The binder, a nanobody, covers a patch of helices and adjoining loops on RNA polymerase subunit sigma-70 from the PVC group, where aromatic and aliphatic side chains lie among polar ones.

Target sequence: MSQADDSQTDLELIALINDGDQYAFTTLYNRYKDWVVGLAYRFTGHHDDALDVMQETFSYLVRKFPGFELTAQMTTFLYPAVRNLSIAARKKRQRATSGEENFDLFAESEAGGDPDRDEFASLLKSLSDNHREILLMRFVDDMTQPEISEALDLPLGTVKSRLHHAVQAVKNSPAAMKLMDQG

Starting binder sequence: QVQLQESGGGLVQAGGSLRLSCAVSGSLFSLYTFGWYRQAPGKQREFVASIDDDDDTKYRDSVKGRFTISRDNAKNTVYLQMNSLKPEDTAVYYCNAWEVIVDPPISFQQYWGQGTQVTVSS

A model of the two together, with the target as the first chain:
């Protein structure tokens, strides 16, 4: 019946799906769904929109089969799809509520009950969208600089420079001074 | 629910051509992704070609440029035109339909035909 399980690599699962295995896609879906929802929420700020983006992302992925060839890490492949779908969802919500197309790349997050997370959220808000995105990709999503380069379609040198400047902006921010004093 | 019946197989000399047909029952033909798979004796079934509902096609590397998948929505039929056939193309060829299940969690359901034998003599 199915040979798929969570011990198999992404490439092994994809080969099974391409050869007609009925269950390997569910393993792949379950492996990445929580990461996709979390990423979509960072862009949209609305849990219902993040769930819709997650469904659209996996609808996009499943329609690549059969015959799909993965040439990068799965997160590298999925990142631009989630980003683009999330931006579209935010623009649609903003148009429906205000009729204006004012748009920051990232949604405002609700303040949590954890003071350290609130200060971290403030720190992230103090950064430019480009600095915030690359920091989150590197340190939350665990993407390497070459993976970020591919996912954002940026030269590697640009990724290195942008990450360097983003880290410097963090080190020099007033919110970072507060976090270091608490630490 | 969806039924698929392949035809057009047979014996052909190397370098020759065959056209496989897959008759598909059901009212939702235009919404499915269709594929051709093949299985030689003692080997695992392998992907050959697919065509989605936007008519985008994909091919196994070993058949690119020689095989063409197509579909006719008016006749509810999927085709595989096989040119420049080689002995290694010898197999039972299966038509397959993919139904994407959009209700969470995202998944798919497959429907298979009975297969048609293609034999390529050297």
């Amino acid at each position: 019946m199915s040979q798929a399980d969570d011990s198999q690599t992404d490439l092994e699962l994809i080969a099974l799906i391409n050869d007609g295995d009925q269950y390997a896609f569910t393993t792949l879906y379950n492996r990445y769904k929580d990461w996709v929802v979390g990423l979509a929420y960072r862009f949209t700020g609305h849990h219902d929109d993040a769930l819709d983006v997650m469904q659209e992302t996996f609808s996009y992925l499943v329609r690549k089969f059969p015959g799909f060839e993965l040439t990068a890490q799965m997160t590298t492949f999925l990142y631009p799809a989630v980003r683009n779908l999330s931006i579209a969802a935010r623009k649609k919500r903003q148009r429906a509520t205000s009729g204006e197309e004012n748009f920051d790349l990232f949604a405002e997050s609700e303040a949590g009950g954890d003071p350290d997370r609130d200060e971290f959220a403030s720190l992230l808000k103090s950064l430019s969208d480009n600095h915030r995105e690359i920091l989150l990709m590197r340190f939350v999503d665990d993407m390497t600089q070459p993976e970020i380069s591919e996912a954002l379609d940026l030269p590697l040198g640009t990724v290195k420079s942008r990450l360097h400047h983003a880290v410097q902006a963090v080190k020099n921010s007033p919110a970072a001074m507060k976090l270091m004093d608490q630490g | 629910q969806v039924q698929l019946q392949e035809s057009g197989g047979g014996l052909v000399q190397a370098g020759g051509s065959l056209r496989l047909s897959c008759a598909v029952s059901g009212s939702l033909f235009s919404l499915y992704t269709f594929g051709w798979y093949r299985q030689a004796p003692g080997k695992q079934r392998e992907f050959v070609a697919s065509i989605d509902d936007d008519d985008d096609t994909k091919y196994r590397d070993s058949v690119k440029g020689r095989f063409t998948i197509s579909r006719d929505n008016a006749k509810n039929t999927v085709y595989l035109q096989m040119n420049s056939l080689k002995p290694e193309d010898t197999a039972v060829y299966y038509c397959n339909a993919w139904e994407v299940i959009v209700d969470p969690p995202i998944s798919f359901q497959q429907y298979w035909g009975q297969g048609t034998q293609v034999t390529v003599s050297s």

All structures and binding effects here are inferred by computation, and none is measured. Numbering runs sequentially along each chain rather than by an antibody scheme. Each trial is compared with the template, the best design so far.

Q: What does V100G/P105F/F108G do to the starting design?

A: Predicted binding is much weaker. In the template's CDR3, V100 rests on target V62 and R63, P105 on target Y29, and F108 on target I17, Q22, F25 and V62. The variant cannot be placed reliably, plausibly because two glycines remove nonpolar surface and loosen the loop.

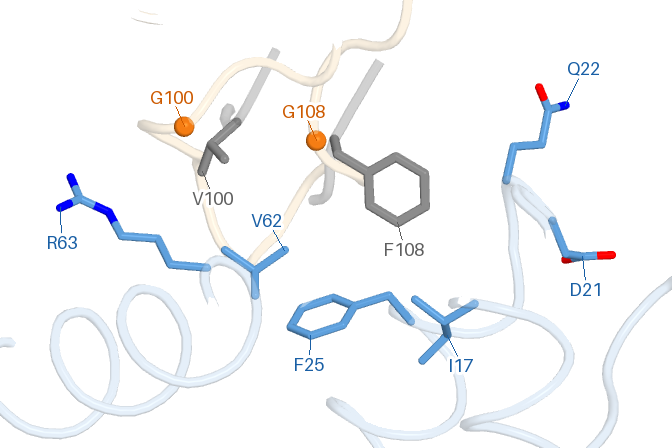
F108G and V100G near target I17, F25, V62 and R63, with old side chains gray, new ones orange and target residues blue. Dashes in these pictures mark polar contacts in a single prediction; the text counts only contacts that most of the models share.

Q: How does P104L/F108Q, also in CDR3, fare?

A: It is expected to hurt badly, and no dependable complex emerges. Template P104 touches target Q55, while F108 covers a largely hydrophobic patch. Polar glutamine probably suits that patch poorly, though the lost proline may also matter.

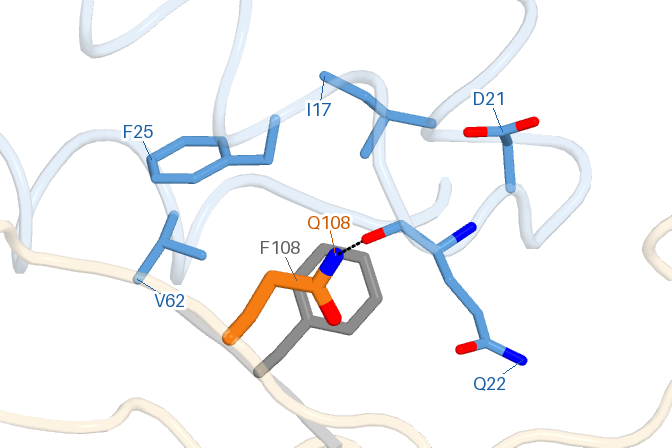
F108Q beside target I17, Q22, F25 and V62.

Q: What follows from K58Q/S107M, in CDR2 and CDR3?

A: Predicted binding weakens. Binder Q58 keeps the lysine's hydrogen bond to the target K64 backbone and its contact with target G67. Binder 107 stays marginal, grazing target Q22 instead of F25 and V62. These contacts do not explain the decline.

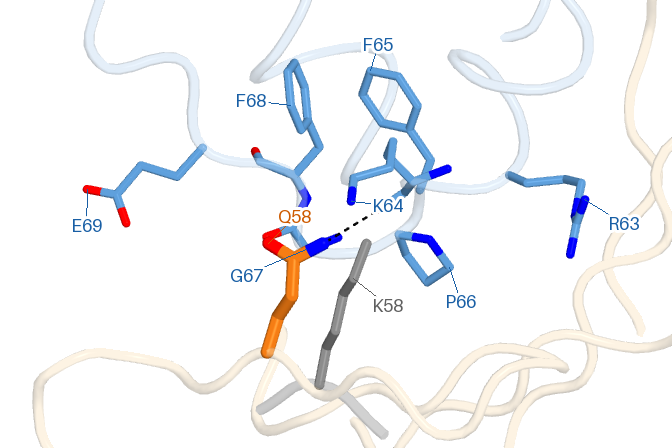
K58Q beside target K64, P66 and G67.

Q: What about P104W/Q109L in CDR3?

A: The pair is expected to hurt. Template P104 lies against target Q55, and the binder's Q109 only brushes target Q22. The variant's placement is uncertain; exchanging a rigid proline for bulky tryptophan may disturb the loop's turn.

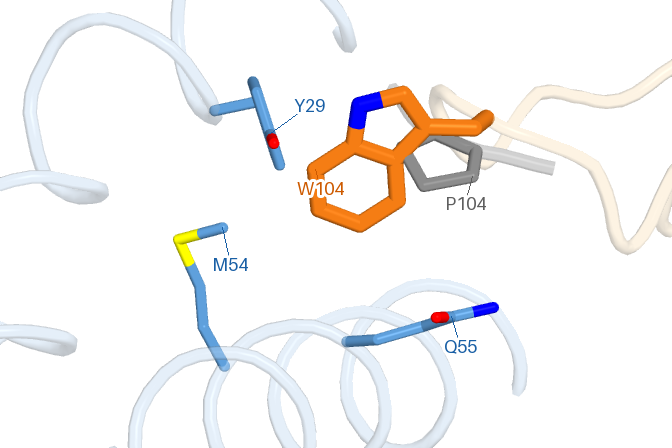
P104W near target Y29, M54 and Q55.

Q: How does the CDR3 combination P105S/S107Y/F108P compare?

A: Predicted binding falls sharply, leaving no trustworthy picture of the new contacts. The edits replace the proline that meets target Y29 and the ring that meets target I17 and F25. Proline at binder 108 also restricts the backbone and removes its NH, which may compound the damage.

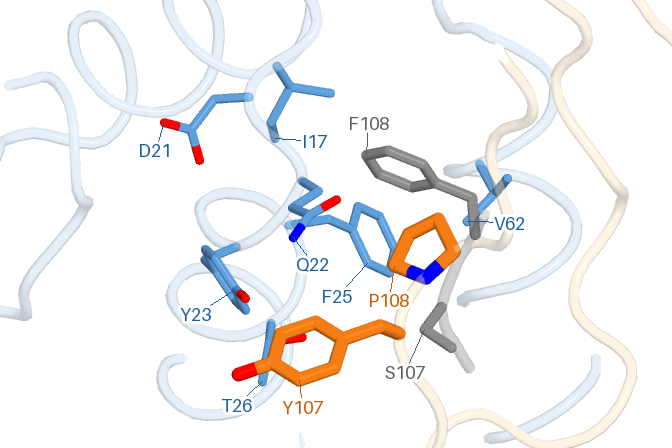
F108P and S107Y near target I17, Q22, F25 and T26.

Q: What is the effect of I106L/S107T in CDR3?

A: Weaker binding is predicted. Template I106 nestles among target F25, Y29, Q55, F58 and V62. Leucine branches differently and threonine adds a branch next door, so the fit may suffer, but the variant's position is too uncertain to tell.

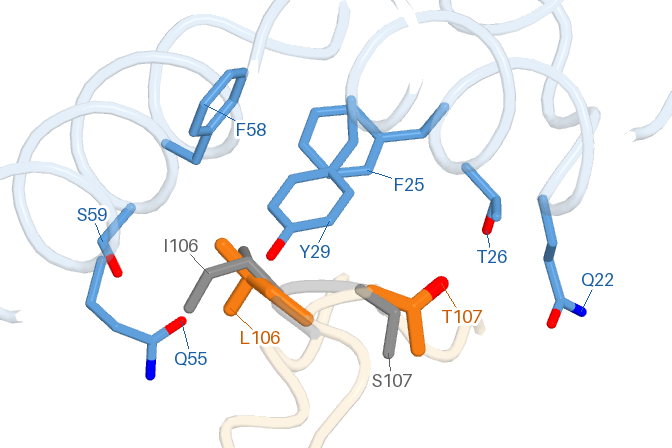
I106L and S107T near target F25, Y29, Q55 and F58.

Q: And V100G/S107D, in the same loop?

A: This is expected to hurt greatly, with no convincing bound arrangement. Glycine removes the side chain that meets target V62 and R63, while aspartate would put a charge near nonpolar target F25 and V62. Either could be responsible.

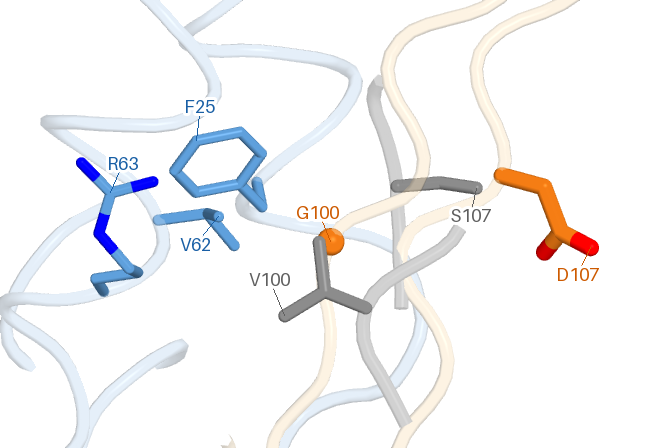
V100G and S107D near target F25, V62 and R63.

Q: What happens with N96L/I106V/S107W, all in CDR3?

A: Predicted binding is stronger, and this becomes the template. Binder W107 now lies against target F25, Y29 and F58, which I106 used to cover, while V106 merely skims target Q22. The broad indole ring seems to take over its neighbor's job. Binder L96 and Y37 also gain contact with target P66, and binder W98 gains a hydrogen bond to the target V62 backbone, so no single edit can take the credit.

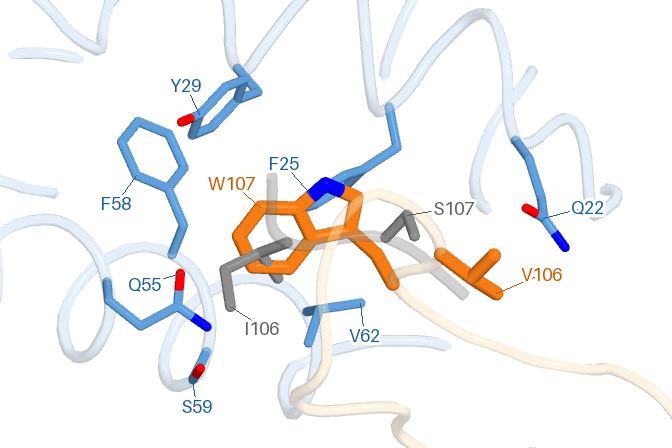
S107W and I106V near target Q22, F25, Y29 and F58.

Q: How does K58L/W98I, in CDR2 and CDR3, fare?

A: Far weaker binding is predicted, and the variant finds no reliable position. Template K58 hydrogen-bonds to the target K64 backbone. Template W98 does so to the backbone of target V62 and F65, while leaning on F65 and P66. Leucine and isoleucine side chains cannot form such bonds, a likely cost.

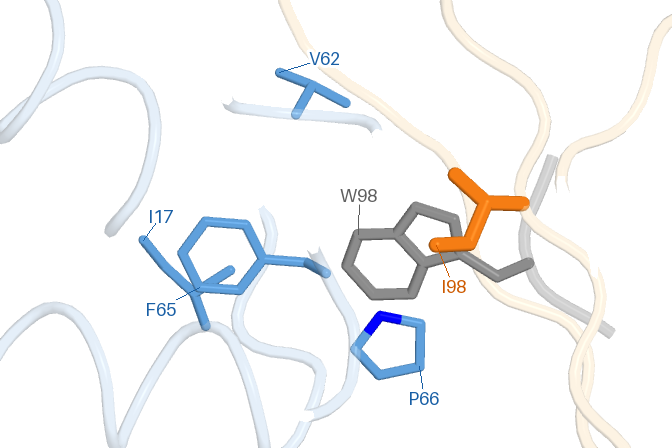
W98I beside target I17, V62, F65 and P66.

Q: What does V102I/F108W do in CDR3?

A: It is expected to help, and both edits enter the template. Binder I102 settles against target S59 and V62, where valine only grazed Q55 and S59. Binder W108 keeps target I17, G20, Q22 and F25 and its backbone hydrogen bond to Q22, trading V62 for D21. Binder W107 loses target F58 but gains hydrogen bonds to Q22 and T26, and binder K58 reaches target F68. The larger side chains may seat the loop more snugly.

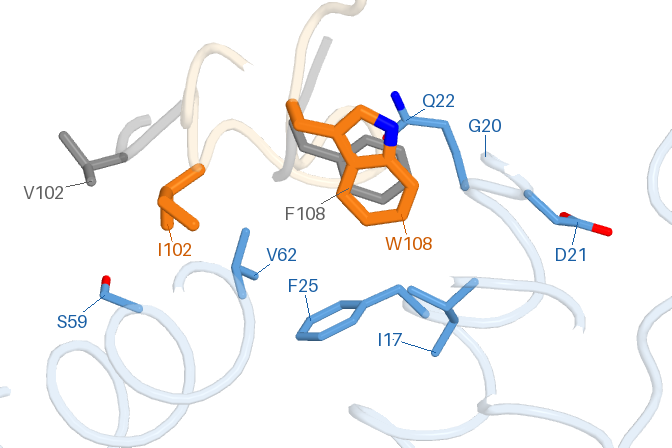
F108W and V102I near target I17, D21, F25, S59 and V62.

Q: What comes of S50T/I102V/W108Q, spanning CDR2 and CDR3?

A: Predicted binding is much weaker, with no credible new placement. Template S50 hydrogen-bonds to the target P66 backbone, where threonine's extra methyl might crowd. Valine shortens the reach toward target S59, and glutamine again removes the ring at binder 108.

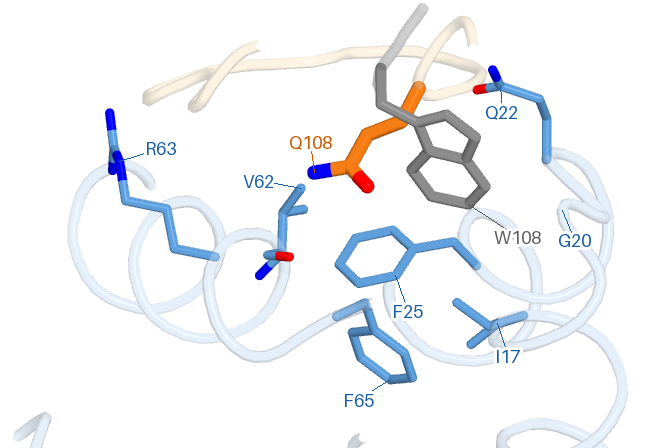
W108Q, with the variant laid onto the earlier design's pose, near target I17, Q22, F25 and V62.

Q: How does V100I/W108M/Q110R in CDR3 compare?

A: It is expected to hurt severely, and its contacts cannot be assigned with confidence. Methionine is nonpolar but lacks the flat face that tryptophan offers target I17 and F25. Added bulk beside target V62 and R63, or a new charge near target G20, could contribute.

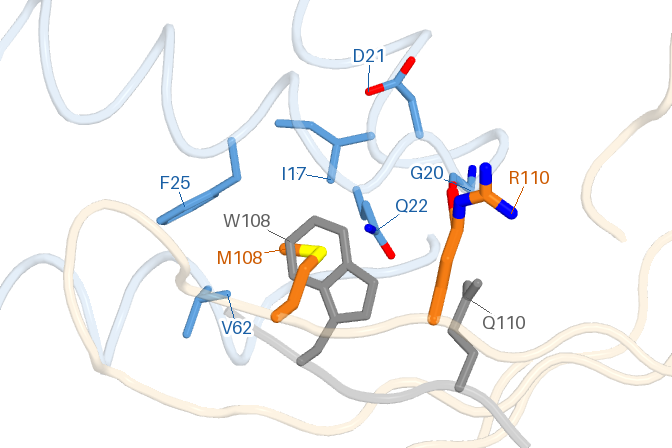
W108M and Q110R near target I17, G20, Q22 and F25.

Q: What about the CDR3 pair P105K/W108F?

A: Predicted binding drops steeply. Binder K105 gives up proline's faint contacts with target Q22 and T26. Binder F108 regains target V62 but loses D21, F25 and the hydrogen bond to Q22. Contacts of binder I102 and W107 also shift, suggesting that the loop sits differently.

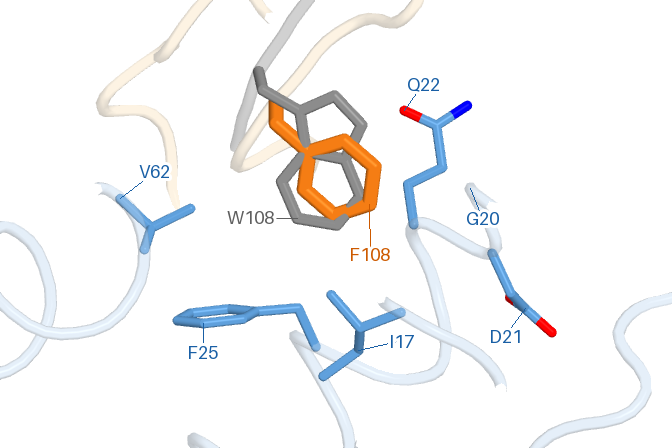
W108F beside target I17, D21, Q22, F25 and V62.

Q: What is the effect of Y32N/L96N, in CDR1 and CDR3?

A: Stronger binding is predicted, so the template takes both edits, restoring its original N96. Neither asparagine steadily touches the target, and L96 had come to only brush target P66. The gains lie in the binder's framework: Y37 moves from target P66 to D19, the F47 backbone hydrogen-bonds to target D19, and binder K64 forms a salt bridge with target E69. The benefit may therefore be indirect.

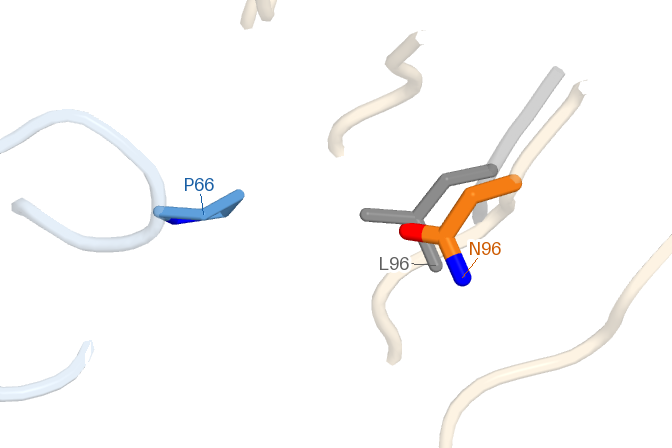
L96N near target P66.

Q: What happens with K58N/W107Y, in CDR2 and CDR3?

A: Predicted binding is far weaker. Binder Y107 scarcely reaches target Q22, whereas tryptophan covers target F25, T26 and Y29 and hydrogen-bonds to Q22 and T26. Binder N58 adds a hydrogen bond to the target P66 backbone but loses target F68, and the framework lets go of target D19. A new salt bridge from binder D56 to target K64 apparently cannot compensate.

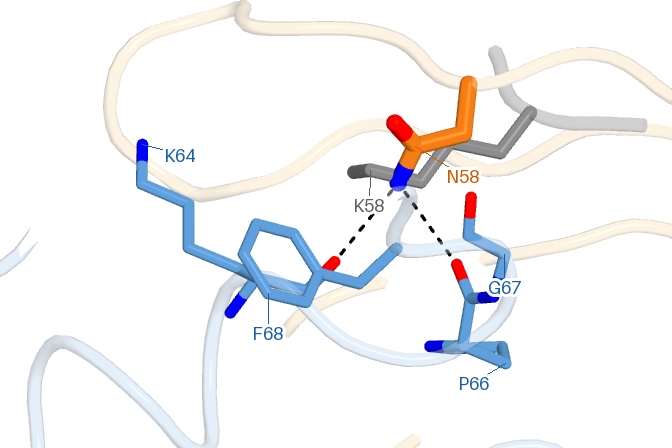
K58N beside target K64, P66, G67 and F68.

Q: How does V106A/W108F in CDR3 fare?

A: It is expected to hurt. Binder 106 skims target Q22 either way. Binder F108 holds target G20 and Q22 but loses I17, D21, F25 and V62, making the smaller ring the likelier cause.

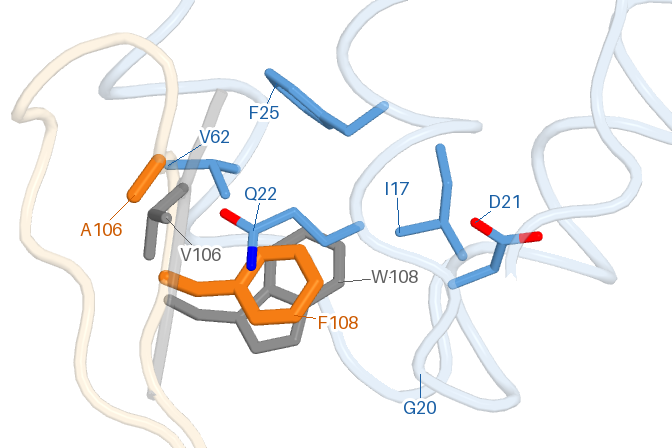
W108F and V106A near target I17, Q22, F25 and V62.

Q: What follows from K58P/W107F, in CDR2 and CDR3?

A: Much weaker binding is predicted. Binder P58 keeps target G67 but loses F68 and the hydrogen bond to target K64. Binder F107 still meets target Q22, F25 and T26, yet misses Y29 and has no ring NH to offer T26. The framework's contacts with target D19 vanish too, so several losses probably add up.

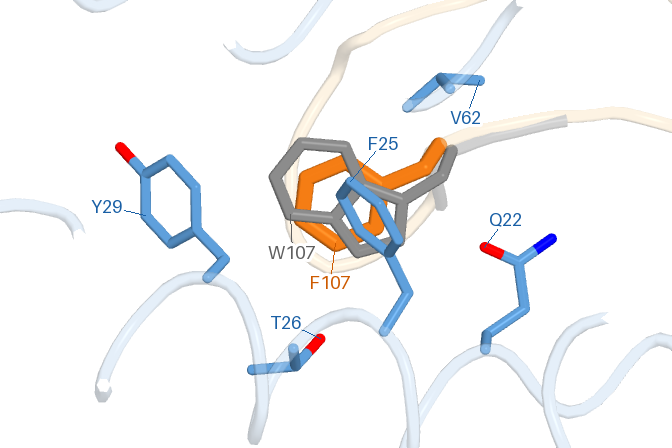
W107F beside target Q22, F25, T26 and Y29.

The best design is the template formed by Y32N/L96N. It differs from the start by Y32N/V102I/I106V/S107W/F108W, and its predicted binding is much stronger, with a confidently modelled interface.

Final binder sequence: QVQLQESGGGLVQAGGSLRLSCAVSGSLFSLNTFGWYRQAPGKQREFVASIDDDDDTKYRDSVKGRFTISRDNAKNTVYLQMNSLKPEDTAVYYCNAWEVIIDPPVWWQQYWGQGTQVTVSS

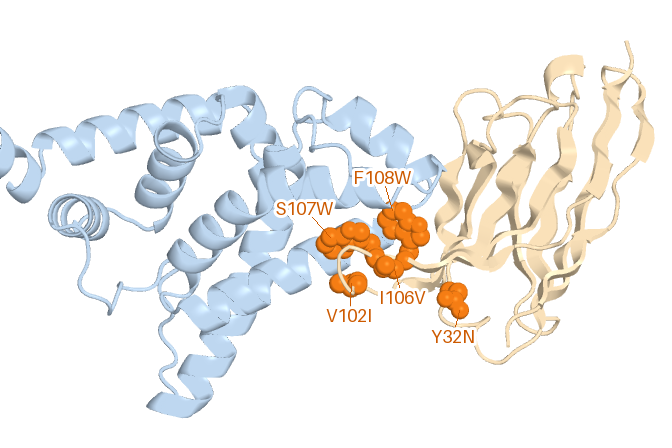
The whole final complex, with the target pale blue, the binder pale orange and side chains that differ from the start as orange spheres.

Against this target, the predictions favor two adjacent CDR3 tryptophans. Binder W107 covers target F25 and Y29 and hydrogen-bonds to T26, binder W108 spans target I17, G20, D21, F25 and V62, and both backbones bond to target Q22. Nonpolar binder residues support them: W98 on target F65 and P66, V100 on target R63, and I102 on target S59 and V62. Around this core, the models favor hydrogen-bond donors facing the target backbone, with binder Y37, S50 and K58 reaching target N18, P66 and K64 respectively. The binder's framework adds aromatic F47 against target P66 and G67, and a lysine opposite target E69.

Because edits always come in groups, individual preferences remain inferences. With that caution, the predictions argue against smaller rings at binder 107 or 108, nonaromatic residues at 98 or 108, glycine at 100, and replacing the lysine at 58.